A binder for Mediator subunit 31 from Ostreococcus faces a chemically mixed site. Aromatic and aliphatic side chains lie along its helices, with glutamates and arginines among them, so a partner must cover oily surface without stranding a charge. Nothing here has been measured in a lab: both structures and outcomes are computed.

The target sequence: MPTDAPTPPTDAERFELELEFVQALANPAYAHFLAVEGFLDDDRLIQFIHHLQYFERPEYARYVLYPHALAFRRALTSRRFRRAMANPRFARRCAETQRATWARGPGRGARDVDA

The starting design, a three-helix minibinder of 77 residues: MISEITKLLLYFQTKDISELKSPEEKKRYKKLFRYLNYLRDYLMNDFFERNGLPPIDYTPEDFKIRDERIDKLFEEQ

Here is the predicted structure of the unmutated complex.
């Protein structure tokens, strides 16, 4: 039977894919898309976003490359924040804030990869 | 090793669609959104099945509408 039905992920695959997705949720353009398409009003997605809070535990947080991901996930649990994401100006302000904070990160300029 | 998808996420992370410079960049960003929609559905179904909840039955029309909305979003800017 030549079907493309997805197979369940292994535990390791699930972790890697959920790590990708929790970081993707912090992309303000994608979050805005989810808002205008009604996904942020879908209780099933909200339940899944709550499930992803396990990345706040230290043993998982150390793998998160984009530091805004955890705070943005937490903000998405707020109905007020989810409603605001439907406004493209609010989404652009989120992007601008992330960009500004990322530029001022601990490294302050070029990173020394030889250290 | 950072995955190719994670590299795309980091590259596009704070880019507004109106800031894209080329048709190739737009095409790559649209492909990322399509992948993220698929990934979302896949992970949510995995989560719901593991927790004994009803699976999410997305119809072919649901996927078509979402892909059309991605195209529309990128066409506008």
């Amino acid at each position: 039977m030549p079907t493309d039905a997805p197979t369940p992920p292994t535990d390791a695959e699930r972790f890697e894919l959920e790590l990708e997705f929790v970081q993707a949720l912090a992309n303000p353009a994608y979050a805005h898309f989810l808002a205008v398409e009604g996904f942020l009003d879908d209780d099933r997605l909200i339940q899944f976003i709550h499930h992803l809070q396990y990345f706040e535990r230290p043993e998982y947080a150390r793998y998160v490359l984009y530091p805004h991901a955890l705070a943005f996930r937490r903000a998405l649990t707020s109905r007020r924040f989810r409603r605001a994401m439907a406004n493209p100006r609010f989404a652009r302000r989120c992007a601008e804030t992330q960009r500004a904070t990322w530029a001022r990160g601990p490294g302050r300029g070029a990173r020394d990869v030889d250290a | 090793m950072i995955s190719e998808i994670t590299k795309l996420l980091l590259y596009f992370q704070t880019k507004d669609i109106s800031e894209l410079k080329s048709p190739e960049e737009k095409k790559r960003y649209k492909k990322l959104f399509r992948y993220l929609n698929y990934l979302r559905d896949y992970l949510m179904n995995d989560f719901f099945e593991r927790n004994g909840l009803p699976p999410i039955d997305y119809t072919p029309e649901d996927f078509k509408i979402r892909d059309e909305r991605i195209d529309k979003l990128f066409e506008e800017q």

Each variant is built on, and compared with, the best design so far, called the working design. Substitutions are always in the binder, and the residues they contact are the target's.

## Variant 1: positions 9, 19 and 56

L9->F changes a first-helix residue resting on target A24, while E19->P and I56->V change loop residues that pair with R99 and touch R44, respectively. The variant is predicted to bind worse and is set aside. F9 reaches N27, but V56 only grazes R44, and P19 loses the salt bridge. The binder's nearby T14 and D16 also lose contacts, so proline may be distorting that loop.

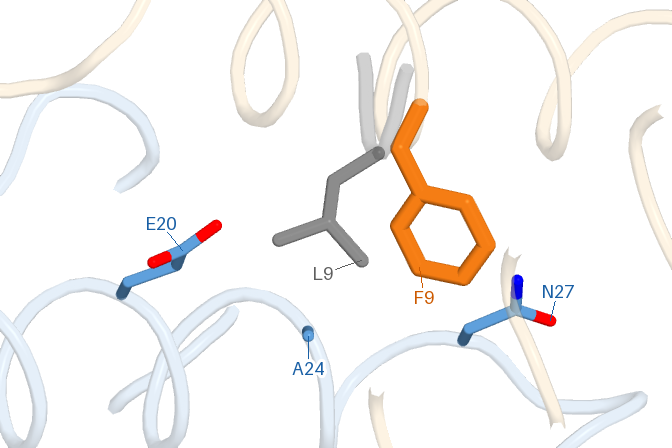
L9->F near target E20, A24 and N27, with the old side chain gray, the new one orange and target residues blue. Only one of the repeated predictions is pictured each time, with dashes for its possible hydrogen bonds; the text goes by what most predictions agree on, which may be fewer bonds.

## Variant 2: positions 19 and 40

E19->Q removes the charge facing target R99. R40->L replaces a second-helix arginine that lies against F21, L34, F39 and L45 and hydrogen-bonds to Y30. Predicted binding is about the same, so the working design stays. Q19 has no steady partner and L40 keeps only F21 and F39, suggesting that neither original charge is essential.

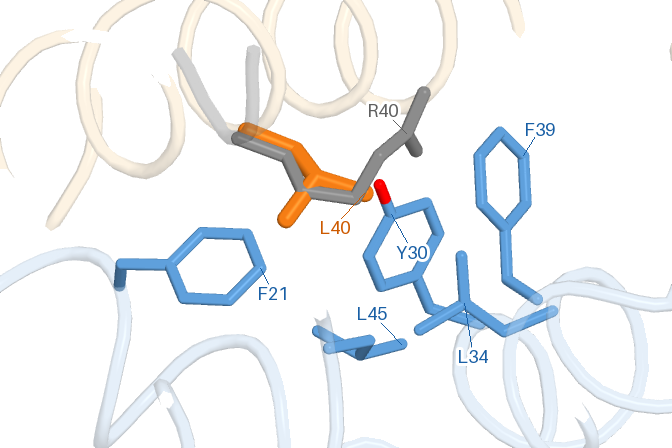
R40->L with target F21, Y30, L34, F39 and L45.

## Variant 3: positions 3, 29 and 43

S3->N and Y29->T replace hydrogen-bond partners of target E20 and N27, and L43->V shortens a second-helix residue nestled among L17, E18, F21 and F48. The modelled interface deteriorates, and the variant is dropped. Both hydrogen bonds vanish, and V43 no longer reaches E18. Any of these losses could be responsible.

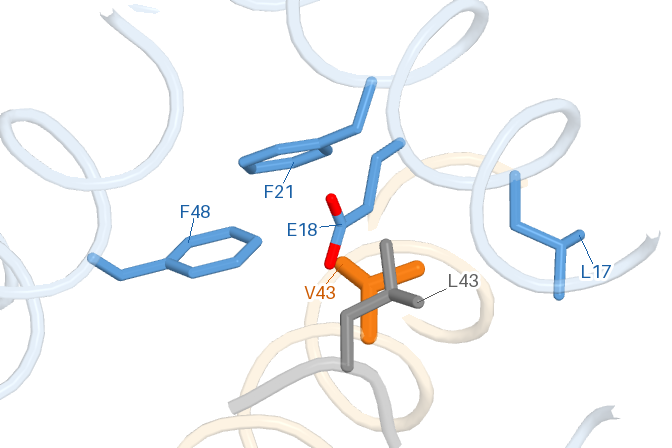
L43->V with target L17, E18, F21 and F48.

## Variant 4: positions 13 and 40

Q13->H alters a first-helix residue that touches target N27 and Y66 and hydrogen-bonds to the Q23 backbone, while R40->G strips the side chain from the F21 patch. Predicted binding holds level, and neither is kept. H13 meets A26 and W102 and hydrogen-bonds to Y66 and Q98, whereas G40 scarcely contacts F21. A gain may be offsetting a loss, or both may matter little.

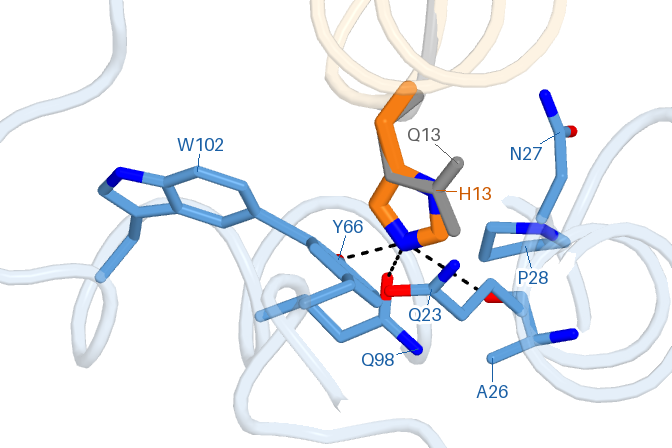
Q13->H with target Q23, A26, N27, Y66, Q98 and W102.

## Variant 5: position 40

R40->K keeps the positive charge of the arginine that spans the F21 patch and bonds to target Y30. The modelled interface is no better or worse, and arginine stays. Lysine covers the same hydrophobic residues without the hydrogen bond, which therefore seems dispensable.

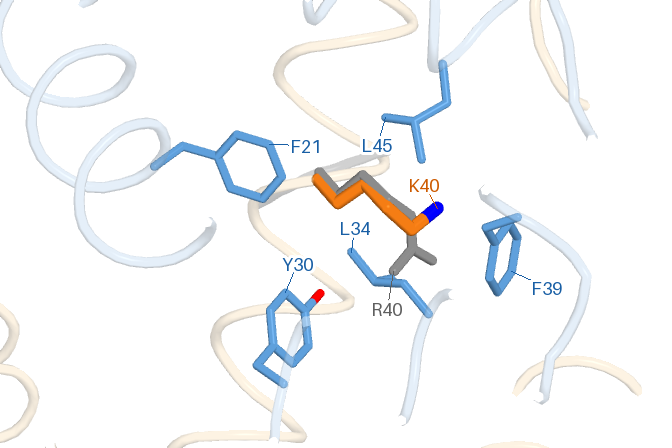
R40->K with target F21, Y30, L34, F39 and L45.

## Variant 6: position 13

Q13->M swaps out the amide that bonds to the target's Q23 backbone beside N27 and Y66. This variant is predicted to bind more tightly and becomes the working design. Methionine gives up the hydrogen bond, keeps N27 and Y66, and adds A26. A flexible, nonpolar chain probably suits the alanine methyl and tyrosine ring, and costs less to take out of water.

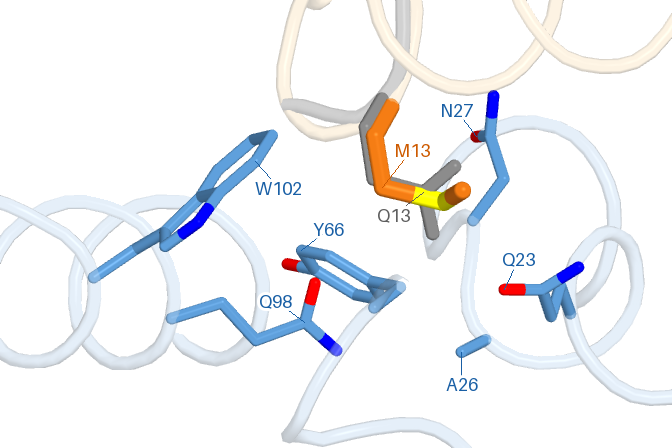
Q13->M with target Q23, A26, N27 and Y66.

## Variant 7: positions 9, 10 and 47

L9->V and L10->V shorten first-helix leucines, one against target E20 and A24, the other against L65 and Y66. F47->S removes a second-helix ring from Q47, F48 and H51. Predicted binding is far weaker, and all are discarded. V9 shifts to E20, Q23 and Y66, V10 just brushes Y66, and S47 retains only F48. The binder's T14 also leaves Q98 and R99. Losing nonpolar bulk on both helices plausibly loosens the fit.

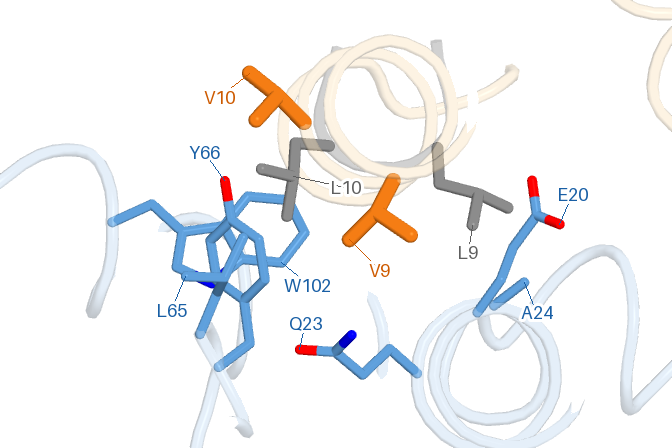
L9->V and L10->V with target E20, Q23, A24, L65 and Y66.

## Variant 8: positions 14 and 48

T14->E puts an acid on a loop residue touching target Q98 and R99, and F48->Y adds a hydroxyl to a second-helix ring beside R44. The variant is less likely to bind, by the model, and is not kept. Yet E14 adds contacts with Y66 and W102, and Y48 hydrogen-bonds to the R44 backbone. These gains don't explain the result, though partly burying polar groups can be costly.

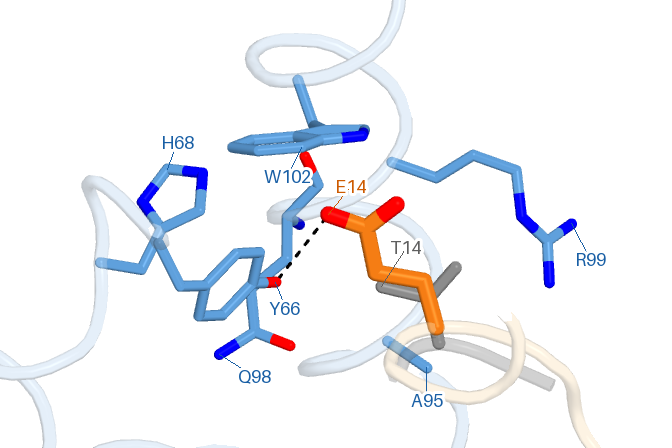
T14->E with target Y66, Q98, R99 and W102.

## Variant 9: positions 9, 34 and 48

L9->I reshapes the residue against target E20 and A24, R34->K changes one with no steady target contact, and F48->L removes the ring beside R44. The modelled interface improves, and all three carry forward. I9 adds Q23 to its neighbours, K34 stays clear, and L48 still meets R44. Isoleucine may fit more snugly, but the credit cannot be divided.

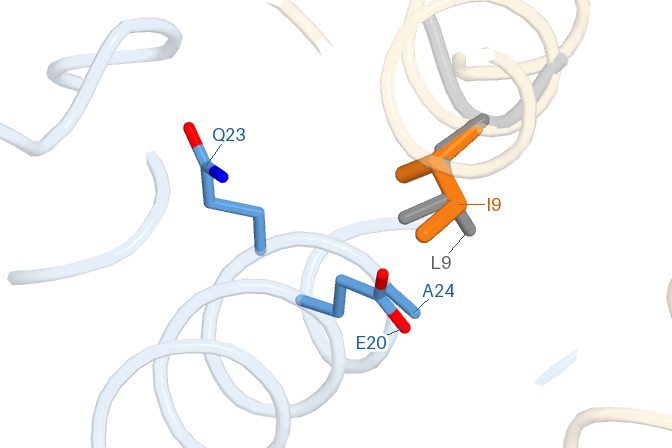
L9->I with target E20, Q23 and A24.

## Variant 10: positions 33, 43 and 50

Along the second helix, F33->V shrinks a ring lying on target A29 and Y30, L43->Y enlarges the residue among L17, E18, F21 and F48, and R50->Q removes a charge near R14. The variant is much less likely to bind, by the model, and is dropped. It has no reliable placement on the target, so new contacts cannot be read. Crowding by tyrosine and loss of the phenylalanine ring are both plausible causes.

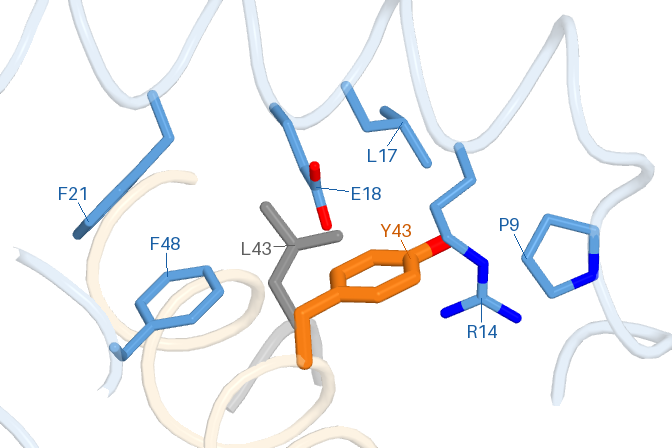
L43->Y with target L17, E18, F21 and F48.

## Variant 11: positions 44 and 73

M44->V alters a second-helix residue touching target R44 and L45, and L73->F a third-helix residue that grazes target F33. The pair is predicted to bind better and joins the working design. V44 adds target F48, while F73 settles against H32, F33 and V36. The larger ring appears to span a gap that leucine left open, although valine may contribute too.

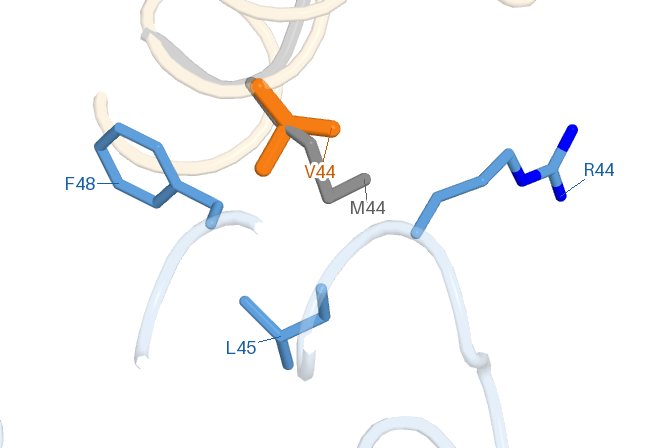
M44->V with target R44, L45 and F48.

## Variant 12: position 6

T6->R lengthens a first-helix residue in light contact with target E20, Q23 and L65. The variant is predicted to bind more weakly, so threonine remains. Arginine only skims E16 and E20, forming no salt bridge, and the binder's I2 and L10 lose L65 while I9 loses Q23. The change seems to unsettle how this helix sits.

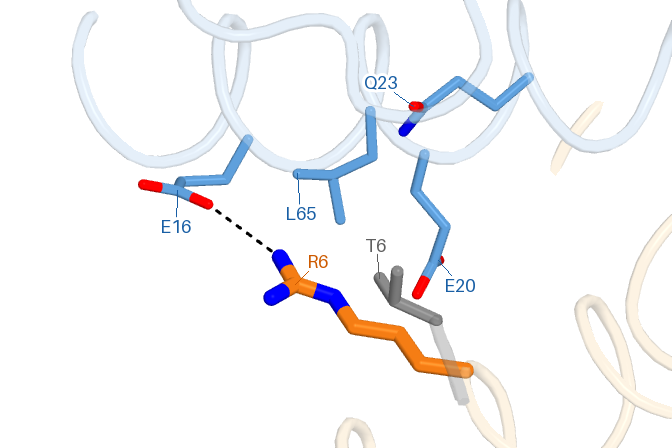
T6->R with target E16, E20, Q23 and L65.

## Variant 13: position 6

T6->A trims that same threonine beside target E20, Q23 and L65. The modelled interface deteriorates, and threonine is again retained. Alanine keeps just a faint contact with E20. Since both larger and smaller replacements fall short, threonine's shape may matter more than its light contacts suggest.

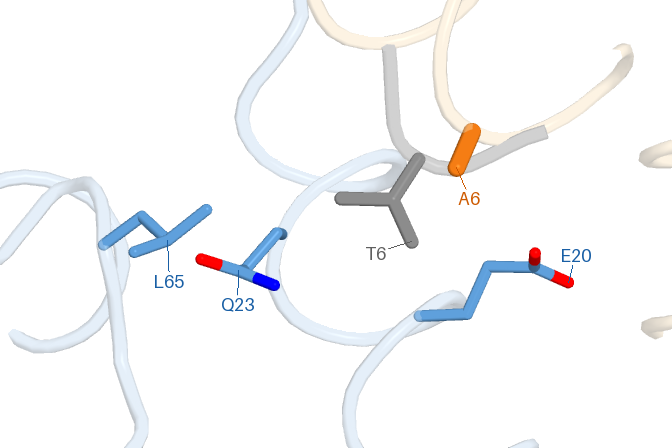
T6->A with target E20, Q23 and L65.

## Variant 14: positions 36, 38 and 46

On the second helix, L36->D charges a residue against target A24 and Y30, Y38->R replaces one with no steady partner, and D46->E extends an acid that touches P9 and pairs with R14. Predicted binding is essentially unchanged, and the working design stands. D36 loses A24 but keeps Y30, R38 reaches M1, and E46 preserves the salt bridge. That bridge apparently accommodates either acid.

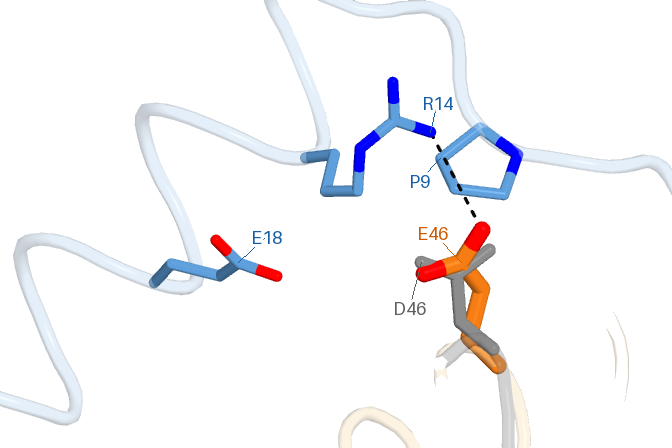
D46->E with target P9, R14 and E18.

## Variant 15: position 50

R50->N removes a second-helix charge that pairs with target E18 but also sits close to the like-charged R14. The modelled interface holds steady, and the substitution is not adopted. Asparagine makes only glancing contact with R14. Attraction and repulsion may have roughly cancelled for arginine.

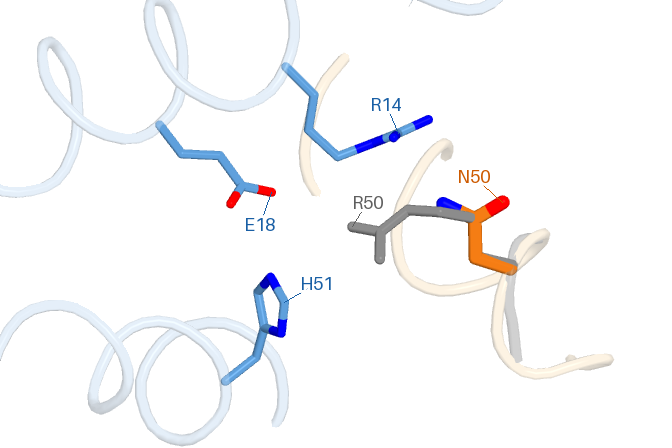
R50->N with target R14, E18 and H51.

## Variant 16: positions 12 and 42

F12->L changes a first-helix residue whose backbone bonds to target N27. Y42->V replaces a second-helix ring that lies against P6, P9 and L17 and hydrogen-bonds to the T7 backbone. The variant is predicted to bind far worse and is discarded. L12 loses its hydrogen bond, and V42 hardly reaches T7 and P9. Aromatic rings stack well on prolines, making the tyrosine a likely loss, though it is not tested alone.

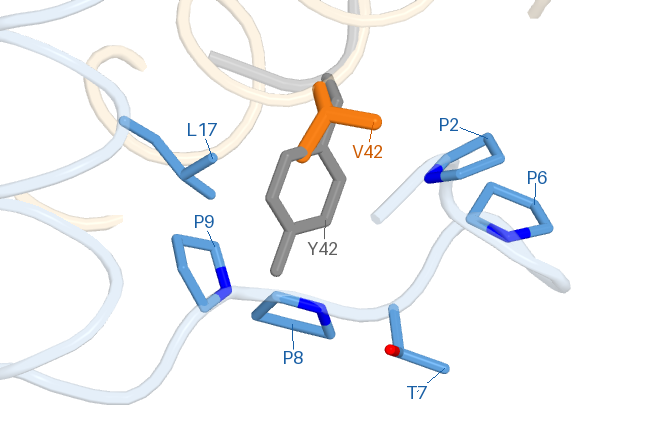
Y42->V with target P6, T7, P9 and L17.

## What the target asks for

The best design carries L9->I, Q13->M, R34->K, M44->V, F48->L and L73->F. It is predicted to bind far better than the start, with a confidently modelled interface.

Its sequence: MISEITKLILYFMTKDISELKSPEEKKRYKKLFKYLNYLRDYLVNDFLERNGLPPIDYTPEDFKIRDERIDKFFEEQ

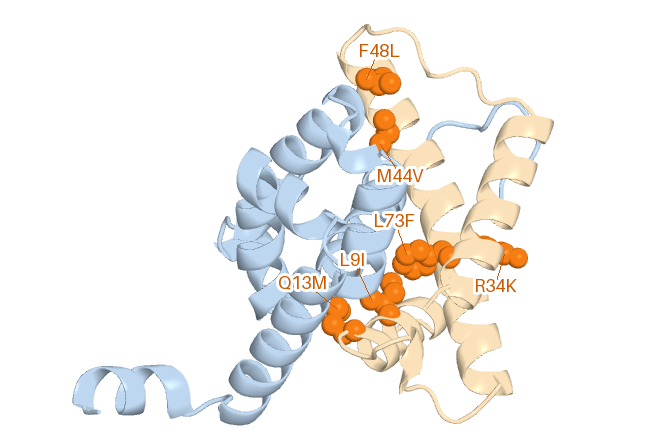
The whole final complex, with the target pale blue, the binder pale orange and side chains that differ from the start as orange spheres.

The predictions favor well-fitted nonpolar side chains. On the binder's first helix, that means methionine at 13 against target A26 and Y66, and threonine retained at 6; these have the clearest evidence. Grouped substitutions also support isoleucine at 9 and leucine at 10. On the second helix, they point to leucine at 43 against target L17 and F21, valine at 44, and aromatics at 33, 42 and 47, facing target Y30, the N-terminal prolines and target F48, respectively. On the third, they favor phenylalanine at 73 beside target H32, F33 and V36.

The binder's charges at 19, 40 and 50 appear negotiable, and either acid seems to serve at 46. The predictions argue against shrinking the aromatic anchors, resizing L43, or counting on extra hydrogen bonds alone to improve the interface.